The surface that this binder covered was a run of β-strands and their adjoining loops, where hydrophobic side chains lay among polar and charged ones. It belonged to a cupin domain-containing protein from Bacillaceae, and the binder was a 66-residue minibinder. Every structure and binding outcome here was computed, and none was measured in an experiment.

The target sequence was: MYYVPNSYSYHPHNTVPIYRQSVYSTQNYSFFQPMNRQVPVALTDYGGQPFVVNIHQATLRNDTYRTALWTGSQFQITLMSLNKGEDIGLQMFPDIDVFLHVSQGKGLVQMGKDQNHIDFVRKIDPQTAIIVPAGMWNNIVNVGDGPLKLYSIYAPPNHPIGTIYATKEQAYTADGHG

The starting binder was: SYKDLNAEEKLLELGKIVFKYEKAGLDPDMGYEGGILTVTALTPMTEEQKRLFEEMYREMMAVLNA

A model of the two together, with the target as the first chain:
């Protein structure tokens, strides 16, 4: 077996998009009542209580590095915002699977089975899901020109209930994790 | 200069290049895995976009080969 670093793959007739031609005809619509402006859900940890939220809007409203939004017995949801040029920092959780979803911004996810061998890199942008299995070294880097906003699910829970870290520095001072 | 970047920093530069060309009108995607860089266009390209895509690729190769 030999190693081929810096290989190139190019498809001049790249993947064929699905072209959809639709004719929308609306014959009978009623007056829509103006929706009352709703008070936004407070961004705090709701613990293990039943909870319904527009997670996209909650993620966009979060300006903290990390805010725990819901902490139960089986998993935990946190909201994250990374400043321009910021990263989470390379880390690994031996017994925790992590799901992340990008709501705003552009970045890269880096993964590897060894902290000195990062061999998996992918572009991330809105609607991207990131799956980090337990034991996998990973980092997420904001390479865009604005905030990178994500929500994450830790299974099992990782951060203390009610965690709020305004900055990456606060998170690392508190527990050494991004 | 790209020659001063370590391997991790080079991979970050690749991502920045892809997003730069996305802003320039391409619809690119990239993956790096097992030492292999794959770059693809997610939507069909015009002839001008194909030339721009090749320019992006050359810039990415300049990073990797530095």
């Amino acid at each position: 077996m030999y190693y081929v670093p810096n290989s190139y793959s190019y498809h001049p007739h790249n993947t064929v998009p699905i072209y959809r031609q639709s004719v929308y005809s609306t014959q009978n619509y009623s007056f829509f009542q103006p929706m009352n402006r709703q008070v936004p859900v407070a961004l705090t940890d709701y613990g293990g209580q039943p909870f319904v939220v527009n997670i996209h809007q909650a993620t966009l409203r979060n300006d903290t590095y990390r805010t725990a939004l819901w902490t139960g017995s089986q998993f935990q949801i946190t909201l994250m915002s990374l400043n321009k040029g910021e990263d989470i920092g390379l880390q690994m959780f031996p017994d925790i699977d992590v799901f992340l979803h990008v709501s705003q911004g552009k970045g890269l996810v880096q993964m590897g089975k060894d902290q000195n061998h990062i061999d998996f890199v992918r572009k991330i942008d809105p609607q991207t899901a990131i799956i980090v299995p337990a034991g996998m070294w990973n980092n997420i880097v904001n390479v865009g020109d604005g905030p990178l906003k994500l929500y994450s699910i830790y299974a099992p829970p990782n951060h203390p209930i009610g965690t709020i870290y305004a900055t990456k520095e606060q998170a690392y001072t508190a527990d050494g994790h991004g | 200069s790209y020659k001063d970047l370590n391997a991790e920093e080079k991979l970050l530069e690749l991502g920045k290049i892809v997003f730069k060309y996305e802003k320039a009108g391409l619809d690119p995607d990239m993956g790096y895995e097992g030492g292999i860089l794959t770059v693809t266009a997610l939507t069909p390209m015009t002839e001008e976009q194909k030339r721009l895509f090749e320019e992006m690729y050359r810039e990415m190769m300049a990073v990797l080969n530095a």

We began with E8R, in the binder's first helix. Glu8 had no contacts to speak of, because the starting design could not be placed reliably on the target. After E8R, the binder was predicted to hold on more tightly than the start did, and this became the best design so far. Arg8 lay against the target's Leu90, Gln110 and Ile118, with a backbone hydrogen bond to Gln110. Its longer side chain may have given the helix a foothold.

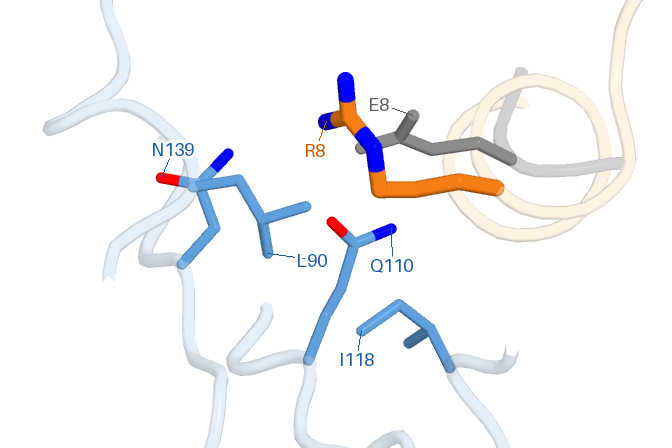
E8R is shown with the old side chain in gray, the new one in orange, and target residues Leu90, Gln110, Ile118 and Asn139 in blue. The close-ups each come from a single predicted structure, whose polar contacts are dashed; the text follows the consensus of the predictions, so the two can differ.

The second trial was M61Y, in the second helix, where Met61 had no lasting contact with the target. The predicted effect on binding was a large improvement, and the change was kept. Tyr61 found no lasting partner either, so its own contacts did not explain the gain. The binder did move, however: its Ala7 met the target's Asn116 and His117, and its Arg8 left Gln110 and Ile118 for a salt bridge with the target's Asp87.

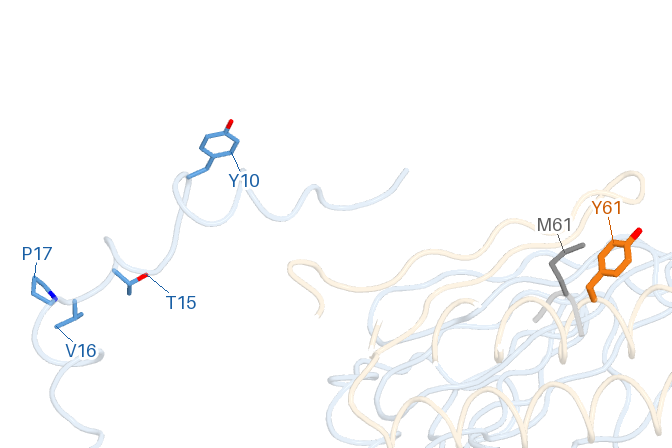
M61Y is shown with target residues Tyr10, Thr15, Val16 and Pro17.

Next came A7Q, replacing that first-helix alanine beside the target's Asn116 and His117. The computed verdict on binding was strongly unfavorable, so alanine stayed. Gln7 only grazed the target's Ile118, the binder shifted, and Arg8 lost its salt bridge. Perhaps the helix sat too close to this target loop to carry a longer side chain.

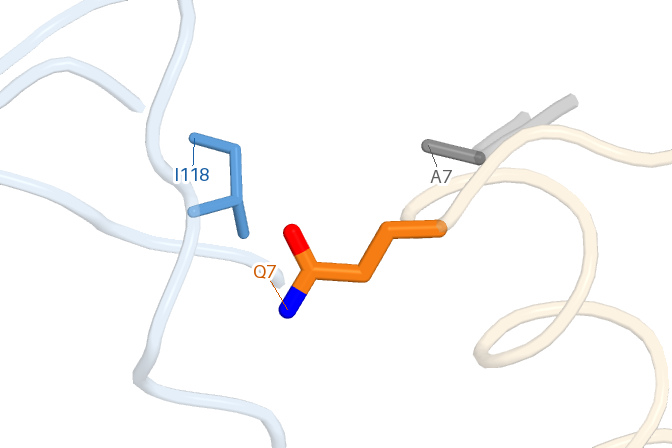
A7Q is shown near target Ile118, with the old binder laid onto the new pose.

The fourth trial, P28F, lay in the binder's first strand, where Pro28 made a backbone hydrogen bond to the target's Lys123. Modelling suggested better binding, and the change was carried forward. Phe28 kept the same bond while the binder repositioned. No new contact explained the gain, though removing proline's constrained ring may have let the strand settle more comfortably.

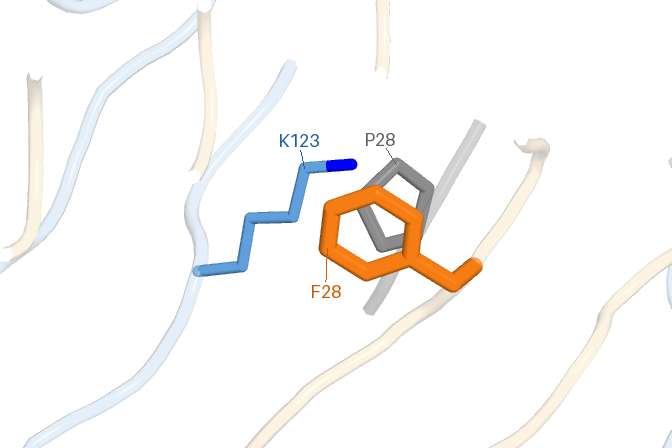
P28F is shown beside target Lys123, with the old binder superimposed on the new pose.

Back in the first helix, F19H replaced a ring that rested on the target's Lys84, Gly144 and Asp145. Afterward, the binder was predicted to hold on about as tightly as the best design so far, and the change was not adopted. His19 still touched Lys84 and formed hydrogen bonds to the target's Asp145 and Val143 backbone. Polar bonds apparently made an even trade for hydrophobic contact.

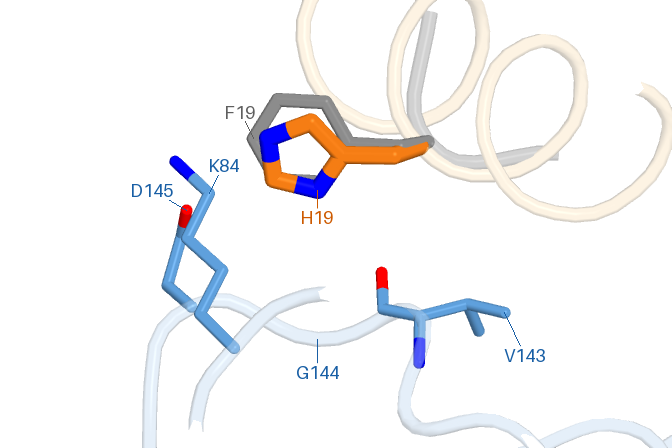
F19H is shown with target residues Lys84, Val143, Gly144 and Asp145.

The sixth trial was M30E+E33R+L42T+M45F. In the first strand, Met30 lay on the target's Leu108, Val121 and Lys123, while Glu33 touched target Phe120 and formed a salt bridge with Arg122. The binder's loop residues Leu42 and Met45 had no regular partners. The predicted effect was a large reduction in binding, and the set was dropped. In a shifted pose, Glu30 offered only a backbone hydrogen bond to target Arg122, and Arg33 put a positive charge beside that same arginine. Lost packing and repulsion were both plausible causes, but neither was isolated.

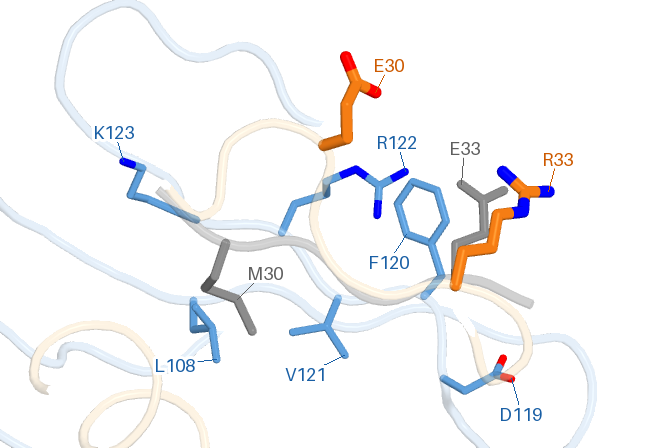
E33R and M30E are shown with target residues Leu108, Phe120, Val121, Arg122 and Lys123.

Then came A7K, at a first-helix position that now touched the target's His117. The modelled binding verdict was strongly unfavorable, and the lysine was discarded. Yet Lys7 reached the target's Gln110, Gln115, His117 and Ile118, and hydrogen-bonded to the backbone of Asp114 and His117. Those contacts did not explain the loss; fitting a long, charged side chain here may have cost more than they returned.

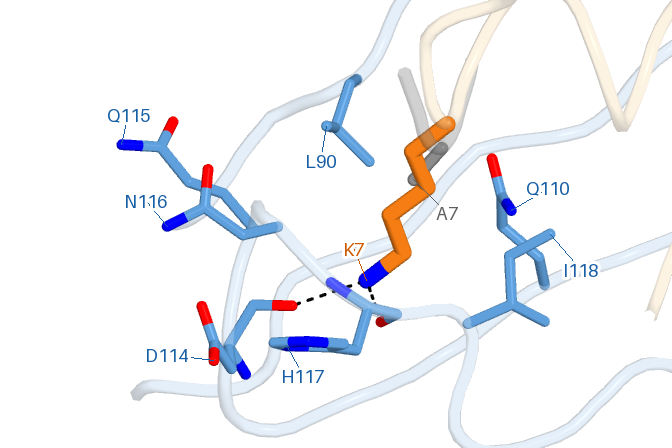
A7K is shown with target Leu90, Gln110 and the stretch from Asp114 to Ile118.

The eighth trial, R8Y, replaced the first-helix arginine that paired with the target's Asp87, close to the target's positively charged Lys168. The calculation suggested poorer binding, so arginine remained. Tyr8 hydrogen-bonded to Asp87 and leaned on target Leu90, while the binder's Lys10 slipped off target Ile118. A neutral hydrogen bond was probably an incomplete substitute for the charge pair.

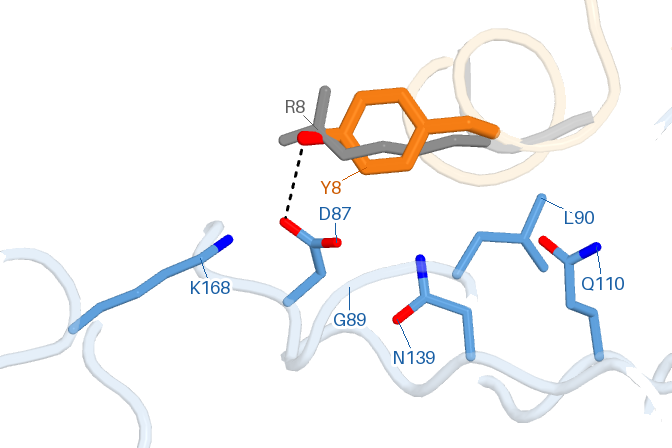
R8Y is shown with target residues including Asp87, Leu90 and Lys168.

L42N changed a loop leucine of the binder that had no persistent contact with the target. After it, the binder was expected to hold on about as tightly as the best design so far, which stayed in place. Asn42 also made no steady contact, consistent with a position outside the interface.

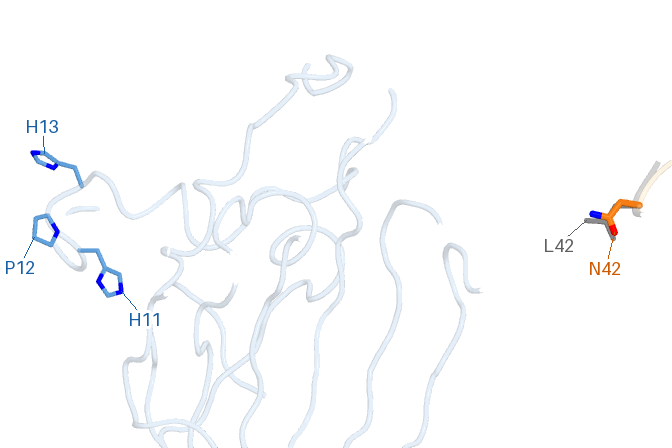
L42N is shown with target residues His11, Pro12 and His13.

The tenth trial was G15A, in the first helix, where glycine just brushed the target's Leu108 and Val143. The predicted effect on binding was neutral, and glycine was retained. Ala15 reached target Val141, but the binder's Lys23 lost a salt bridge with target Asp145. The gain and the loss may have cancelled.

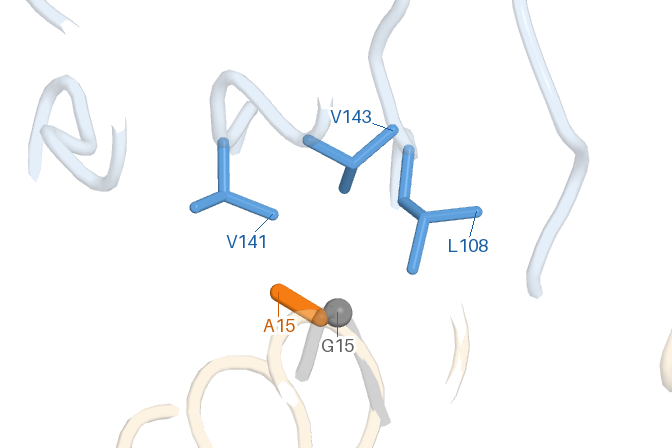
G15A is shown with target residues Leu108, Val141 and Val143.

That brought us to R8K+I36F+K50V+L64Y. Arg8 had its salt bridge with the target's Asp87, and Leu64, in the second helix, rested on target Ile118. Ile36 in the second strand and Lys50 in the second helix had no steady target partners. The computed binding verdict was strongly unfavorable, and none of the changes survived. The binder moved, Lys8 lacked the salt bridge but remained near target Lys168, and Tyr64 merely skimmed target Val121. Uncompensated repulsion or lost packing could have hurt, though the blame could not be divided.

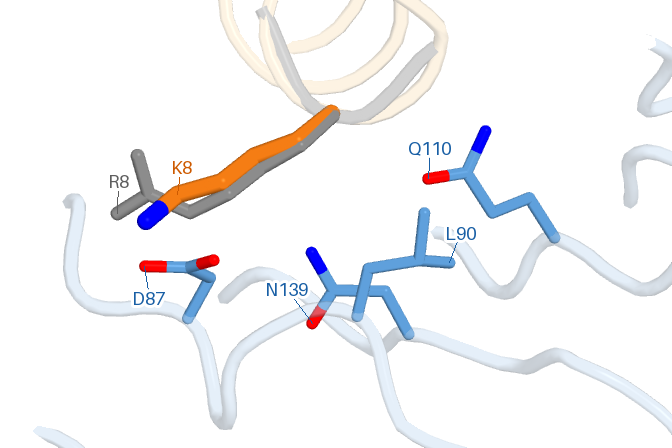
R8K is shown with target Asp87, Leu90, Gln110 and Asn139, with the old binder laid onto the new pose.

The twelfth trial was L11R+F19Y+F28W+D29E. In the first helix, Leu11 sat among the target's Leu108, Gln110, Asn139 and Val141, and Phe19 against its Lys84, Gly144 and Asp145. In the first strand, Phe28 made a backbone hydrogen bond to target Lys123, which Asp29 scarcely reached. Modelling suggested much poorer binding, and the set was rejected. In the altered pose, Arg11 had left Leu108 and Val141 for the target's Leu90 and Ile118, and Arg8 lost its salt bridge. Tyr19 gained hydrogen bonds and Trp28 gained packing. A charge may have been unwelcome on the leucine's hydrophobic patch, but that was not tested alone.

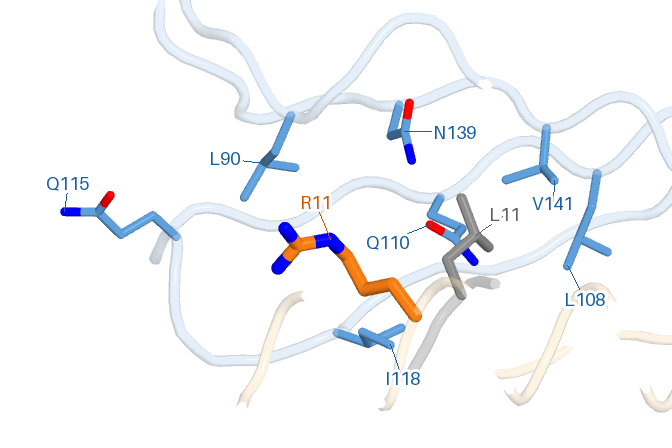
L11R is shown with target residues including Leu90, Leu108, Gln110, Ile118 and Val141.

L11F+F19H+T38R+A62E revisited Leu11 and Phe19, with those same starting contacts, and added Thr38 in the second strand and Ala62 in the second helix, neither steadily touching the target. After these changes, the binder was predicted to hold on more tightly than the best design so far, and all were kept. Phe11 retained the leucine's partners and added the target's Val109 and Ile140. His19 hydrogen-bonded to target Asp145 and the Val143 backbone, while Arg38 and Glu62 found no regular partners. Since F19H alone had been neutral, the broader ring at position 11 was a tempting explanation, although an unproven one.

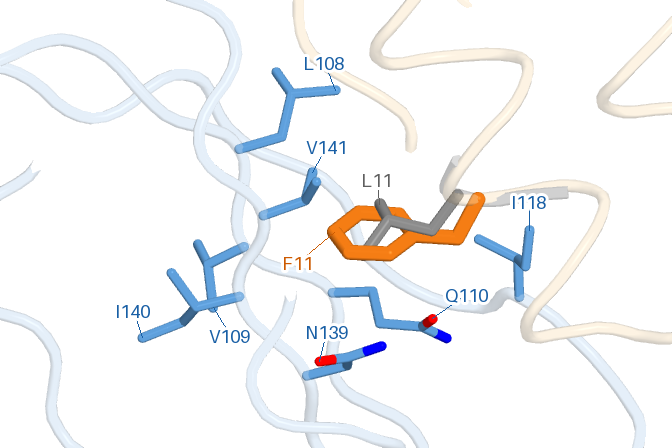
L11F is shown with target residues including Leu108, Val109, Gln110, Asn139, Ile140 and Val141.

The fourteenth trial made A7K on this new background, where Ala7 touched the target's Asn116 and His117. The predicted effect was a large reduction in binding, so alanine stayed. Lys7 touched only Asn116. Elsewhere, the binder's Leu14 and Met30 came off target Val121, and its Tyr32 off target Ile118, suggesting that bulk here disturbed packing well beyond its neighbors.

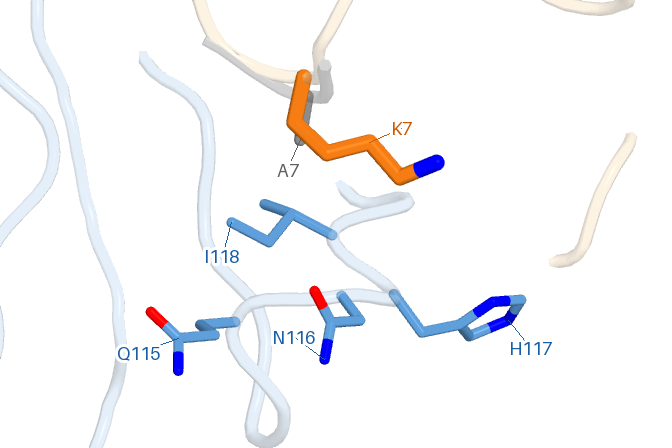
A7K is shown with target residues Gln115, Asn116, His117 and Ile118.

K10E then reversed the charge of a first-helix lysine that only grazed the target's Ile118. The modelled binding verdict was unfavorable, and lysine was retained. Glu10 made the same faint contact, so the local picture explained little. The cost may have been indirect, since the binder's Tyr32 lost contact with target Asp119, and its Leu64 with target Ile118.

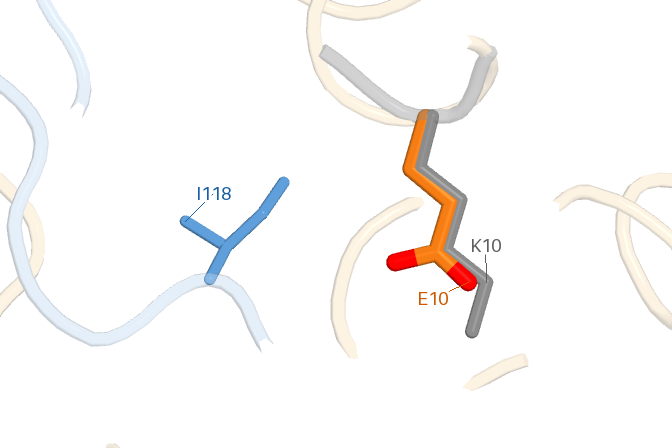
K10E is shown beside target Ile118.

The sixteenth trial was A7P+F11Y+D29K+L64G. In the first helix, Ala7 touched the target's Asn116 and His117, and Phe11 spanned the target strands around Leu108 and Val141. Asp29 in the first strand brushed target Lys123, and Leu64 in the second helix met target Ile118. The calculation suggested far poorer binding, and the set was dropped. Pro7 hardly reached Asn116, Lys29 and Gly64 had no steady partners, and Tyr11 hydrogen-bonded to the target backbone but lost Val109 and Ile140. The binder's Leu14 and Val18 also left target Leu108. Thinner hydrophobic packing was a likely cause, though no single change could be blamed.

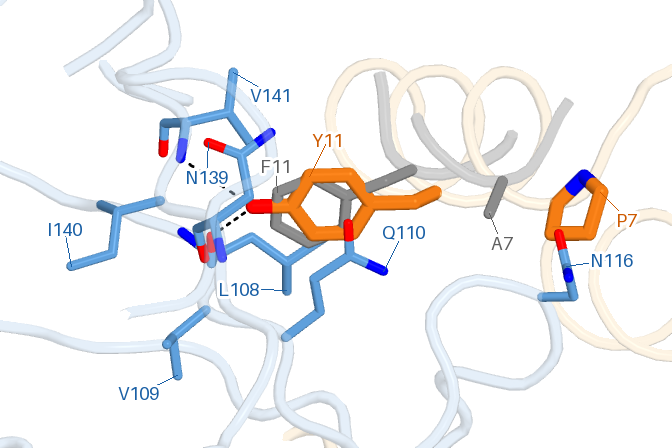
F11Y and A7P are shown with target residues including Leu108, Asn116, Asn139 and Val141.

F11I replaced the first-helix ring that covered the target's Leu108 to Gln110 and Asn139 to Val141. After it, the binder was predicted to hold on more loosely than the best design so far, so phenylalanine stayed. Ile11 touched the target's Leu108, Gln110 and Val121 but no longer its Asn139 to Val141. The smaller, branched side chain seemed unable to span the same surface.

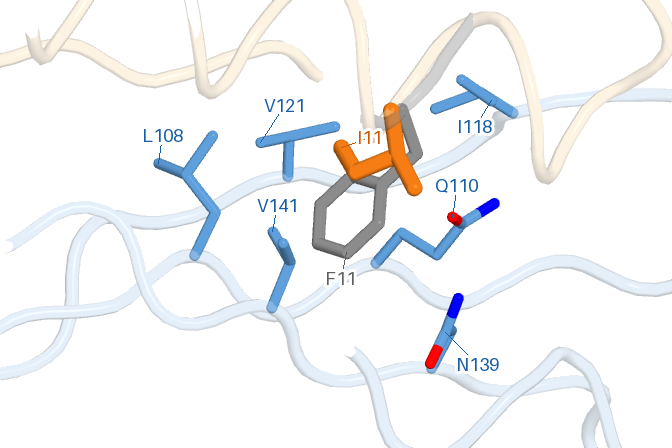
F11I is shown with target Leu108, Gln110, Val121, Asn139 and Val141, with the old binder superimposed on the new pose.

The best design overall was therefore the one from the thirteenth trial, carrying E8R+L11F+F19H+P28F+T38R+M61Y+A62E. It was predicted to bind far better than the start, with a confidently modelled interface.

Its sequence was: SYKDLNAREKFLELGKIVHKYEKAGLDFDMGYEGGILRVTALTPMTEEQKRLFEEMYREMYEVLNA

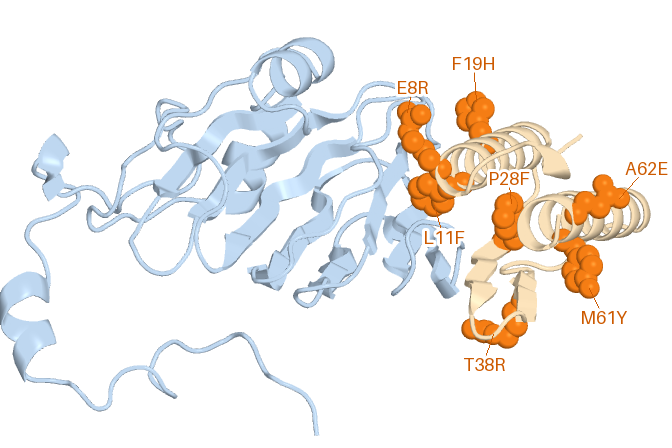
The whole final complex is shown with the target in pale blue, the binder in pale orange, and the side chains that differ from the start as orange spheres.

So what did this target want from a binder? The predictions favored a hydrophobic helix face, with Phe11, Leu12, Leu14 and Val18 covering the target's Leu108, Val121, Val141 and Val143. Alongside it ran a binder strand, where Met30 lay on target Val121 and Tyr32 paired with its backbone, while the second helix set Leu64 on target Ile118. Around that center, the favored design matched charges: binder Arg8 with target Asp87, Glu22 with target Lys106 and Lys123, Lys23 with target Asp145, and Glu33 with target Arg122. Several of these binder residues were never varied alone, so their roles rested mainly on the modelled structure.

The predictions also favored a small alanine at binder position 7, accepted phenylalanine or histidine at 19, and preferred Phe28 and Tyr61 for reasons their contacts left open. They argued against long side chains at 7, tyrosine or glutamate at 8, glutamate at 10 and isoleucine at 11. More tentatively, because the changes came in groups, they discouraged putting charges at 11 or 30, reversing the charge at 33, or giving up the leucine at 64.